# Mutating an antibody Fv against a BFD-like [2Fe-2S]-binding domain

## The target and its site

The target was a BFD-like [2Fe-2S]-binding domain-containing protein from Planctomycetota, possibly represented here by a single domain.

Target sequence: MKPDDNLCLCFHVSRRKVEQFIRVEQPRRASELSQCFGAGTGCGWCRPFLQRLFDSSQPDSESLPEPERYQSDRQDYRQQQSGER

The site combined loops (L9 to H12, R28, R29, G38 and T41 to C43) with helical surfaces (S31 to Q35, R47 and Q71 to R78). The binder was an antibody Fv.

Starting design: VH: DVQLQESGPSLVKPSQTLSLTCSVTGDSVTSNIWSWIRKFPGNRLEYMGYVEADGETYYNPSLKSRISITRDTSKNQYYLDLNSVTTEDTATYYCANGWGSYWGQGTLVTVSA VL: DIVLTQSPATLSVTPGNSVSLSCRASQSIDSYLHWYQQKSHESPRLLIKAAYTLVSGIPSRFSGSGSGTDFTLSINSVETEDFGMYFCQQLFSPPRTFGGGTKLEIK

The two are predicted to dock like this:
């Protein structure tokens, strides 16, 4: 996942915006990343990845999935979340 | 500055479709979550649903068979359609961004024969 | 659905006194909770985001605390402009839900 790829697909929040928020605002919890344009408050798919960036000493070096895999796995997550057929 | 404005009829007959428009300025309907919320008499708020930046929708299960949220990116508007209304759907309807920081001023819709 | 239970339903207070409003979630919602104020004939106004972060432009007499299931909105030295309805909202899991509200009224 490149810096300009969207980490939160619900709000179109890029990885770069999240990393910049961490650096500038120095949040005390991962849930404060929701203040970065609402990240993590849609379907919730991106929350584990927000946590990973938050916990990292060097967020820009974190290995995150490629956009195609990330989007595909999110679709599976959303279907499980709804429980619908 | 982001601004939202609801528009549509104030009176709808039972069994008809309630249709509302939210006009958005200062942000794009393709770059955020955009929501519909209603407030019933008696101060009960219900989150009806939303459209995500990628166009995917979420509907409250209580409304799932009756609700549709769509958008027109060229007009920068999004819409609520609520089918088969009853008097129980009488409420003030709000549009809001997904974070909840910007709300329209609300429009009262009365469902009455 | 995540149920938010607000208490008390009505809170009567003399201006100048401090109050606390409770919101309790039926399961953990971390800090994904907003507090809104709504006065008669107005739209909801976001006061506190993410459980405890004061929104820019909201008076500092408002504060939020809590995480998990138990949340509190505190108003230090209530002013006459503060009377109205207060709602909590969870943004943790769809459907997003609101509490039933607390009416803050003059004693």

Binder residues are labelled heavy or light, and all others belong to the target. Numbering runs sequentially along each chain rather than following an antibody scheme. All structures and changes in binding described here were computed, not measured. Each round mutated the best design so far, the incumbent, and was compared with it.

## Round 1: heavy S31L and A53Y

With heavy S31L and A53Y, the predicted binding outlook was strongly negative. Heavy S31, in CDR-H1, had only grazed F11, while heavy A53, in CDR-H2, had formed a backbone-to-backbone hydrogen bond with C10 and lain against H12. The mutant could not be placed reliably on the target. Larger side chains may have crowded this close approach, although neither mutation could be blamed individually.

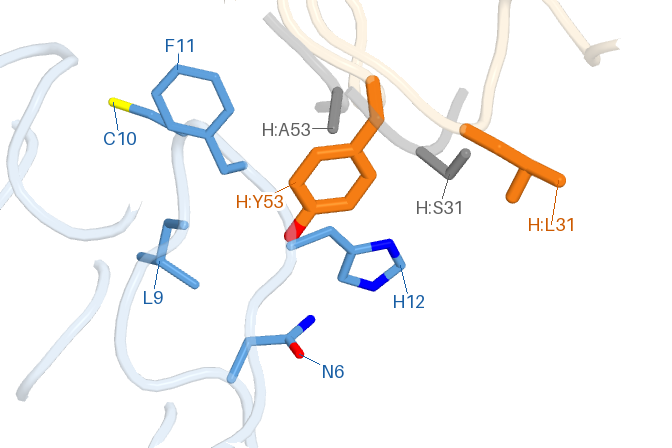
Heavy A53Y and S31L near target C10, F11 and H12, with old side chains in gray, new ones in orange and target residues in blue. These views use one predicted model apiece and draw its polar contacts as dashes; the text goes by what most predictions agree on, which may be fewer bonds.

## Round 2: heavy G98T

Predicted affinity after heavy G98T was reduced. This CDR-H3 glycine had made marginal contact with F11, and the threonine variant gave no dependable model of the complex. The loop may have needed glycine's small size or its freedom of backbone conformation.

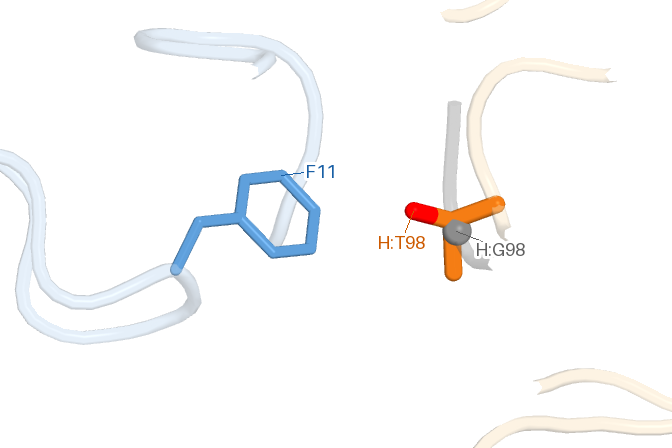
Heavy G98T beside target F11.

## Round 3: heavy W99Y and light F92D

Heavy W99Y with light F92D was predicted to favor complex formation, and this design became the incumbent. In CDR-H3, tryptophan had covered S34, Q35, G38 and T41. Tyrosine gave up T41, kept the others and added a hydrogen bond to S34. In CDR-L3, aspartate preserved the backbone hydrogen bond to R47 and replaced phenylalanine's packing against that arginine with a salt bridge. Both polar gains were plausible contributors, but their effects were not separated.

Elsewhere, heavy E56 met R78, light A50 met Q35, and light S31 switched its hydrogen bond from R29 to target S31. Heavy T57 lost a backbone hydrogen bond to R78.

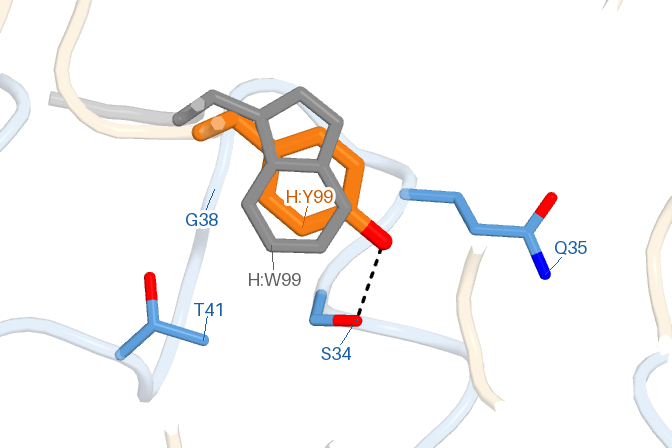
Heavy W99Y with target S34, Q35, G38 and T41.

## Round 4: heavy Y50N and light K49G

The computed outlook for heavy Y50N with light K49G was negative. Heavy Y50, in CDR-H2, had brushed G42 and C43, and light K49, a framework residue, had rested against Q35. Neither replacement maintained contact with the target, and heavy Y99 lost its hydrogen bond to S34. Shortening both side chains probably removed support from the interface, in unknown proportions.

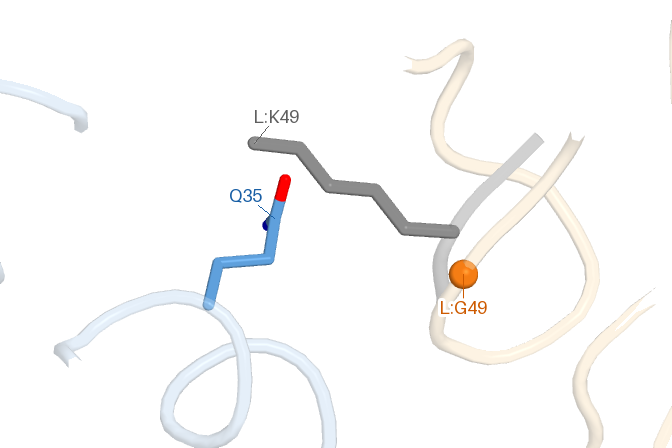
Light K49G beside target Q35.

## Round 5: heavy G98Y

Modelled affinity fell sharply after heavy G98Y. Where glycine had just reached F11, tyrosine left the complex without a trustworthy arrangement. Together with the milder loss for threonine, this suggested a tight space that became less tolerant as the side chain grew.

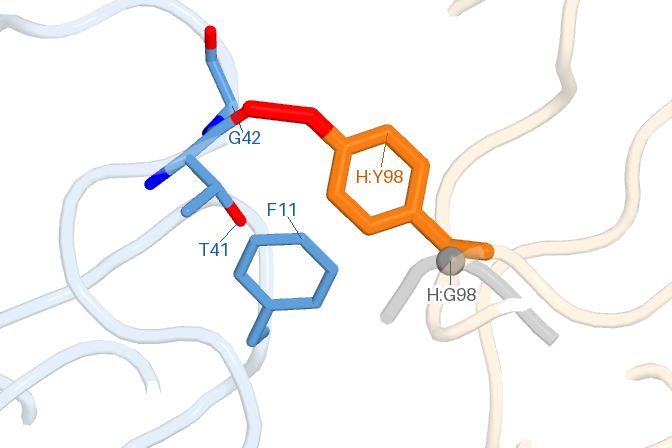
Heavy G98Y near target F11, T41 and G42.

## Round 6: light K49L

Light K49L was predicted to disfavor complex formation strongly. Lysine had packed against Q35, whereas the leucine variant could not be positioned with confidence. Since the design containing glycine here had also fared worse, a long, flexible chain with a polar tip may have suited this spot in a way that a branched hydrocarbon did not.

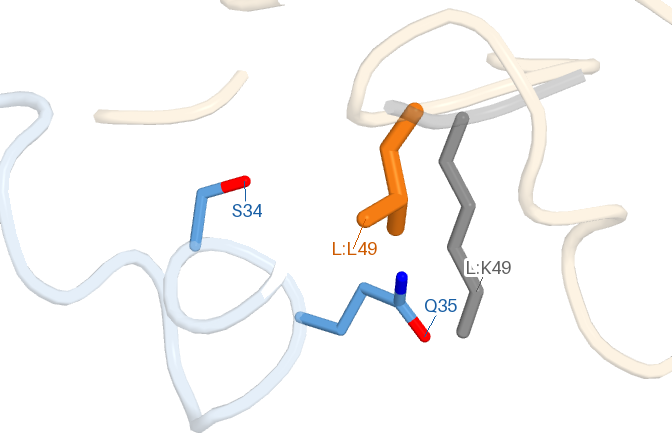
Light K49L near target S34 and Q35.

## Round 7: heavy S31A and A53L

For heavy S31A with A53L, the predicted outlook was strongly negative. Heavy S31 had lain at the edge of F11, and heavy A53 had fitted against F11 and H12 while bonding to the C10 backbone. No reliable complex emerged. As in round 1, alanine had been enlarged, which pointed to crowding at heavy position 53, but heavy S31 had changed both times and could not be excluded.

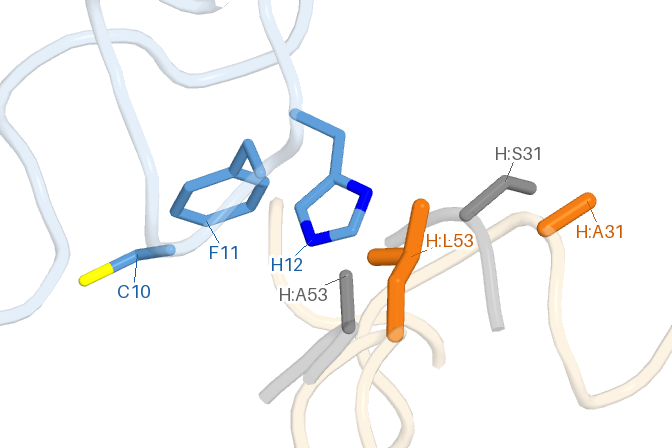
Heavy A53L and S31A near target C10, F11 and H12.

## Round 8: light Y32F

Expected affinity declined after light Y32F. In CDR-L1, phenylalanine packed against the same target residues as tyrosine had: S31, S34, T41 and R47. The contacts therefore did not explain the loss, although the hydroxyl may have suited these polar surroundings.

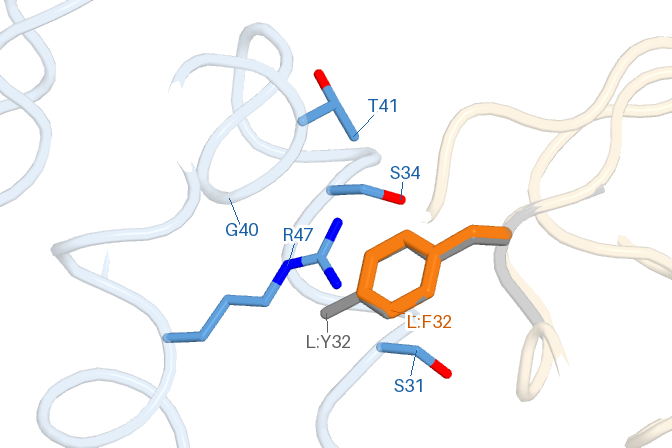
Light Y32F among target S31, S34, T41 and R47.

## Round 9: heavy T57D and light Y32E

Heavy T57D with light Y32E weighed heavily against complex formation in the prediction. Heavy T57, in CDR-H2, had been in slight contact with R78, and light Y32 had spanned target S31, S34, T41 and R47. Although both new acids replaced residues near arginines, the binding geometry became uncertain. Loss of the tyrosine's broad packing was a plausible cause, but the aspartate's share was unknown.

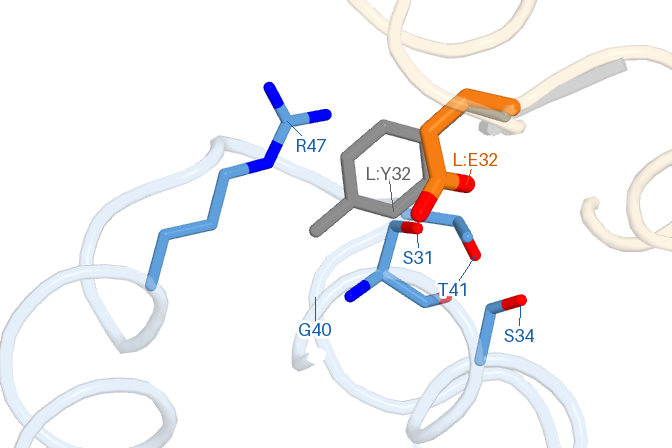
Light Y32E among target S31, S34, T41 and R47.

## Round 10: light Y52H

The computed outlook for light Y52H was neutral, and the incumbent was retained. This CDR-L2 tyrosine had lain against R28, R29 and E32 and hydrogen-bonded to E32. Histidine kept only the packing on E32. The contact of heavy E56 with R78 and the hydrogen bond between light S31 and target S31 also disappeared. These interactions apparently contributed little, or were offset in ways the contacts did not reveal.

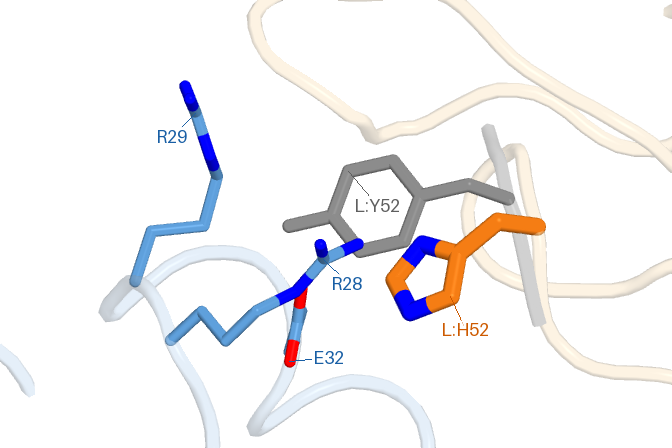
Light Y52H near target R28, R29 and E32.

## Round 11: heavy Y99F

Predicted affinity was lower after heavy Y99F. Phenylalanine preserved the packing on S34, Q35 and G38 but could not hydrogen-bond to S34. Because only the hydroxyl had been removed, the result supported a real role for that bond in the model.

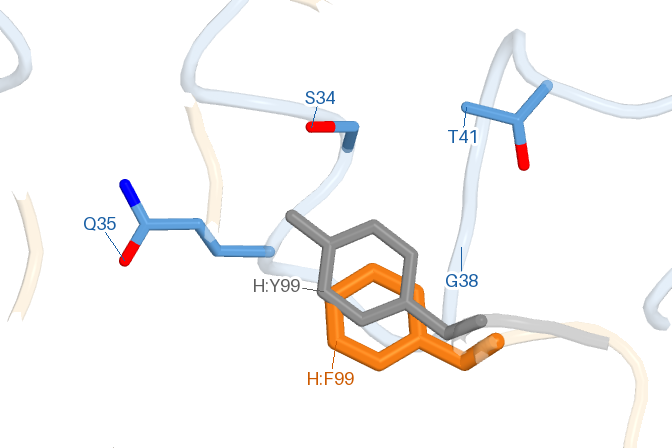
Heavy Y99F with target S34, Q35, G38 and T41.

## Round 12: heavy E52W

Heavy E52W was computed to disfavor complex formation strongly. The CDR-H2 glutamate had packed against C10 and formed salt bridges with R74 and R78. With tryptophan, no convincing placement was found. A bulky, uncharged ring probably both crowded the site and left the arginines short of an acidic partner.

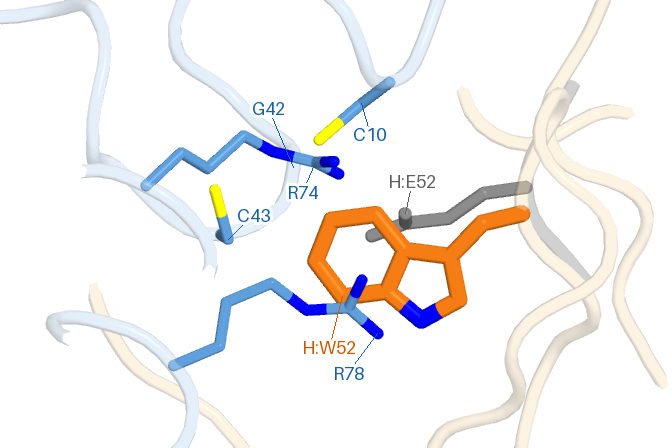
Heavy E52W near target C10, C43, R74 and R78.

## Round 13: heavy T30Y

With heavy T30Y, the predicted outlook was neutral, so threonine stayed. Old and new side chains alike only skimmed H12. This CDR-H1 position seemed peripheral enough to accept a ring without profiting from it.

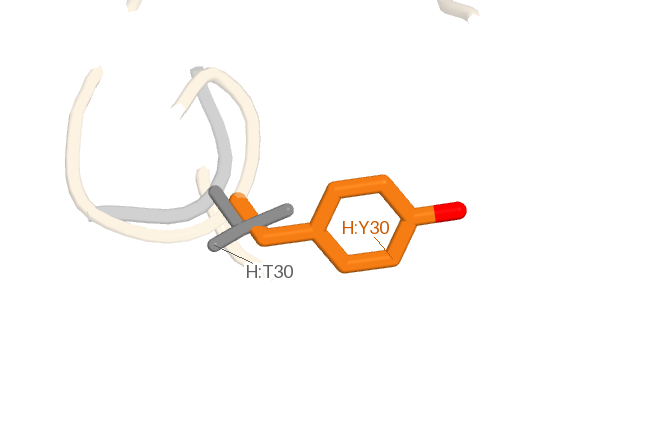
Heavy T30Y, with no target residue close enough to be drawn.

## Round 14: light D30R

Modelled affinity was reduced after light D30R. The CDR-L1 aspartate had formed a salt bridge with R29 and had both touched and hydrogen-bonded to target S31. Arginine lost these interactions and brought a positive charge close to R47. Light S67 gained a hydrogen bond to R29, but light Y52 slipped off that residue and light S31 lost its bond to target S31. Reversing the charge probably turned attraction to this basic patch into repulsion.

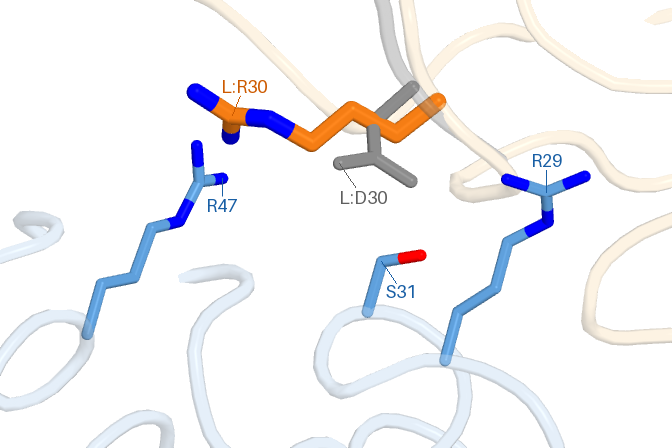
Light D30R near target R29, S31 and R47.

## Round 15: heavy I33L

Heavy I33L was predicted to favor complex formation and was carried forward into the incumbent. Isoleucine in CDR-H1 had contacted both C10 and F11, whereas leucine contacted only F11. No new interaction accounted for the gain. Moving the branch point away from the backbone may have eased the hydrophobic fit against the ring.

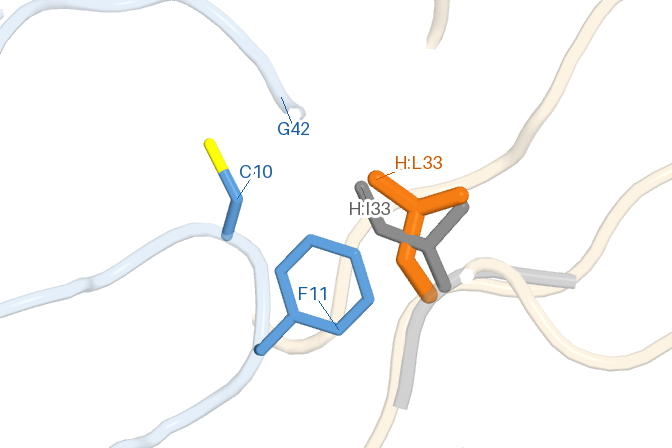
Heavy I33L near target C10, F11 and G42.

## Round 16: heavy E52D

The computed outlook for heavy E52D was positive, and the mutation joined the incumbent. Aspartate kept glutamate's packing on C10 and its salt bridge with R74, but gave up the bridge to R78. The contacts alone did not explain the improvement. Considered alongside tryptophan, it suggested a confined position best filled by a compact acid.

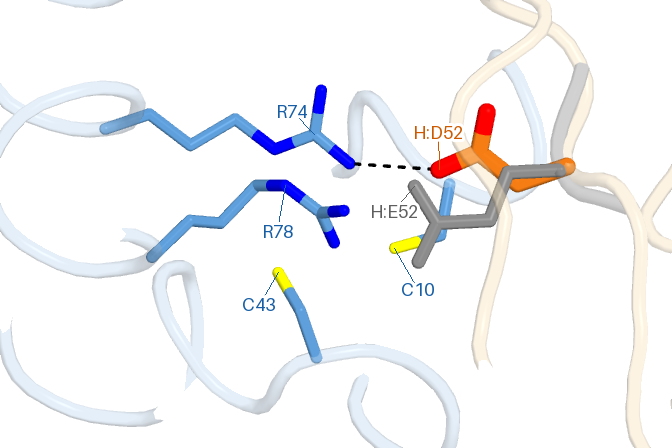
Heavy E52D near target C10, C43, R74 and R78.

## Round 17: heavy Y50F and light D30L

Expected affinity dropped after heavy Y50F with light D30L. The heavy-chain ring rested on G42 with or without its hydroxyl. Light L30 still touched target S31 but lacked aspartate's hydrogen bond to it and the salt bridge with R29. Losing the acid was the likelier cause, in keeping with round 14, although heavy Y50F was not tested alone.

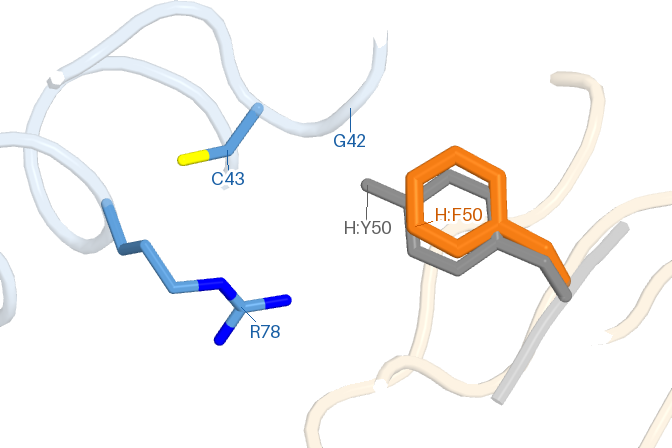
Heavy Y50F near target G42, C43 and R78.

## Round 18: heavy N32Y and light D30Y

Heavy N32Y with light D30Y was predicted to disfavor complex formation. In CDR-H1, asparagine had scarcely reached C10 and F11, whereas tyrosine packed against F11 and F37 and hydrogen-bonded to the F37 backbone. Light Y30, however, lost the R29 salt bridge and retained only a faint contact with target S31.

Elsewhere, light S31 gained a backbone hydrogen bond to target S31, light Y52 exchanged packing on R29 for a hydrogen bond to R28, and heavy T30 lost a backbone hydrogen bond to H12. Removal of the acid may have outweighed the new contacts, leaving the value of heavy N32Y unresolved.

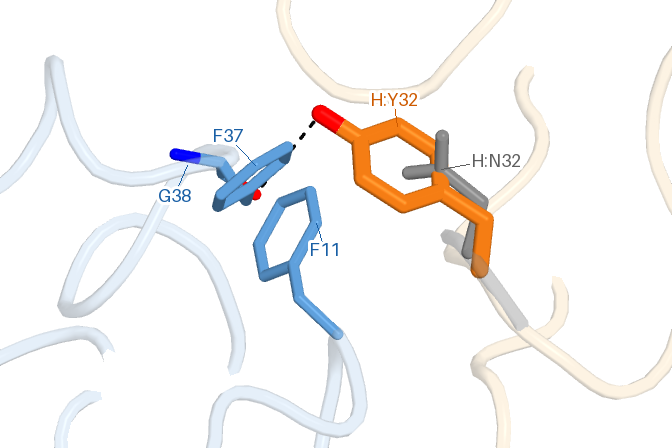
Heavy N32Y near target F11, F37 and G38.

## The resulting design

The best design overall was the incumbent from round 16, carrying heavy I33L, E52D and W99Y and light F92D. It was predicted to bind far better than the starting design, through a confidently modelled interface.

Final design: VH: DVQLQESGPSLVKPSQTLSLTCSVTGDSVTSNLWSWIRKFPGNRLEYMGYVDADGETYYNPSLKSRISITRDTSKNQYYLDLNSVTTEDTATYYCANGYGSYWGQGTLVTVSA VL: DIVLTQSPATLSVTPGNSVSLSCRASQSIDSYLHWYQQKSHESPRLLIKAAYTLVSGIPSRFSGSGSGTDFTLSINSVETEDFGMYFCQQLDSPPRTFGGGTKLEIK

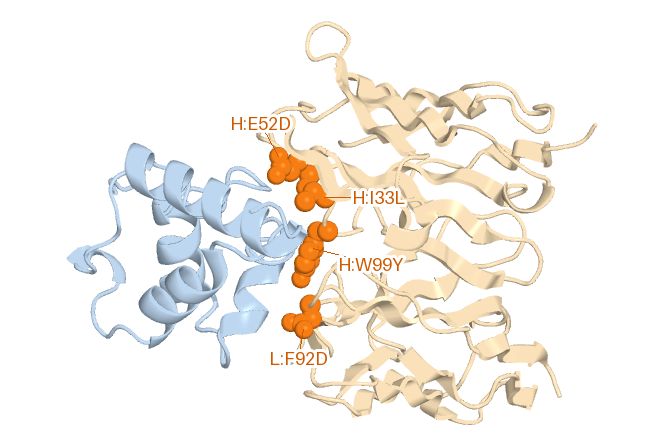
The whole final complex, with the target in pale blue, the binder in pale orange and side chains that differ from the start as orange spheres.

## What the target wants from a binder

The predictions favored acidic side chains opposite the target's arginines. Light D30 paired with R29, and heavy D52, preferred over the longer glutamate, paired with R74. Light D92 at R47, heavy D54 at R74 and heavy E56 at R78 extended this pattern, though none was tested alone.

Against the polar surface around S34, the predictions favored tyrosine over phenylalanine at both heavy 99 and light 32, and lysine at light 49 beside Q35. Around C10 and F11 they favored a close fit, with leucine at heavy 33, glycine at heavy 98 and probably alanine at heavy 53, whose backbone bonded to C10. Heavy 30 and light 52 each tolerated a substitution without predicted benefit.

The changes to avoid, on these predictions, were added bulk at heavy 52, heavy 98 and probably heavy 53, removal of the hydroxyl from heavy Y99 or light Y32, leucine at light 49, and loss or reversal of the negative charge at light 30.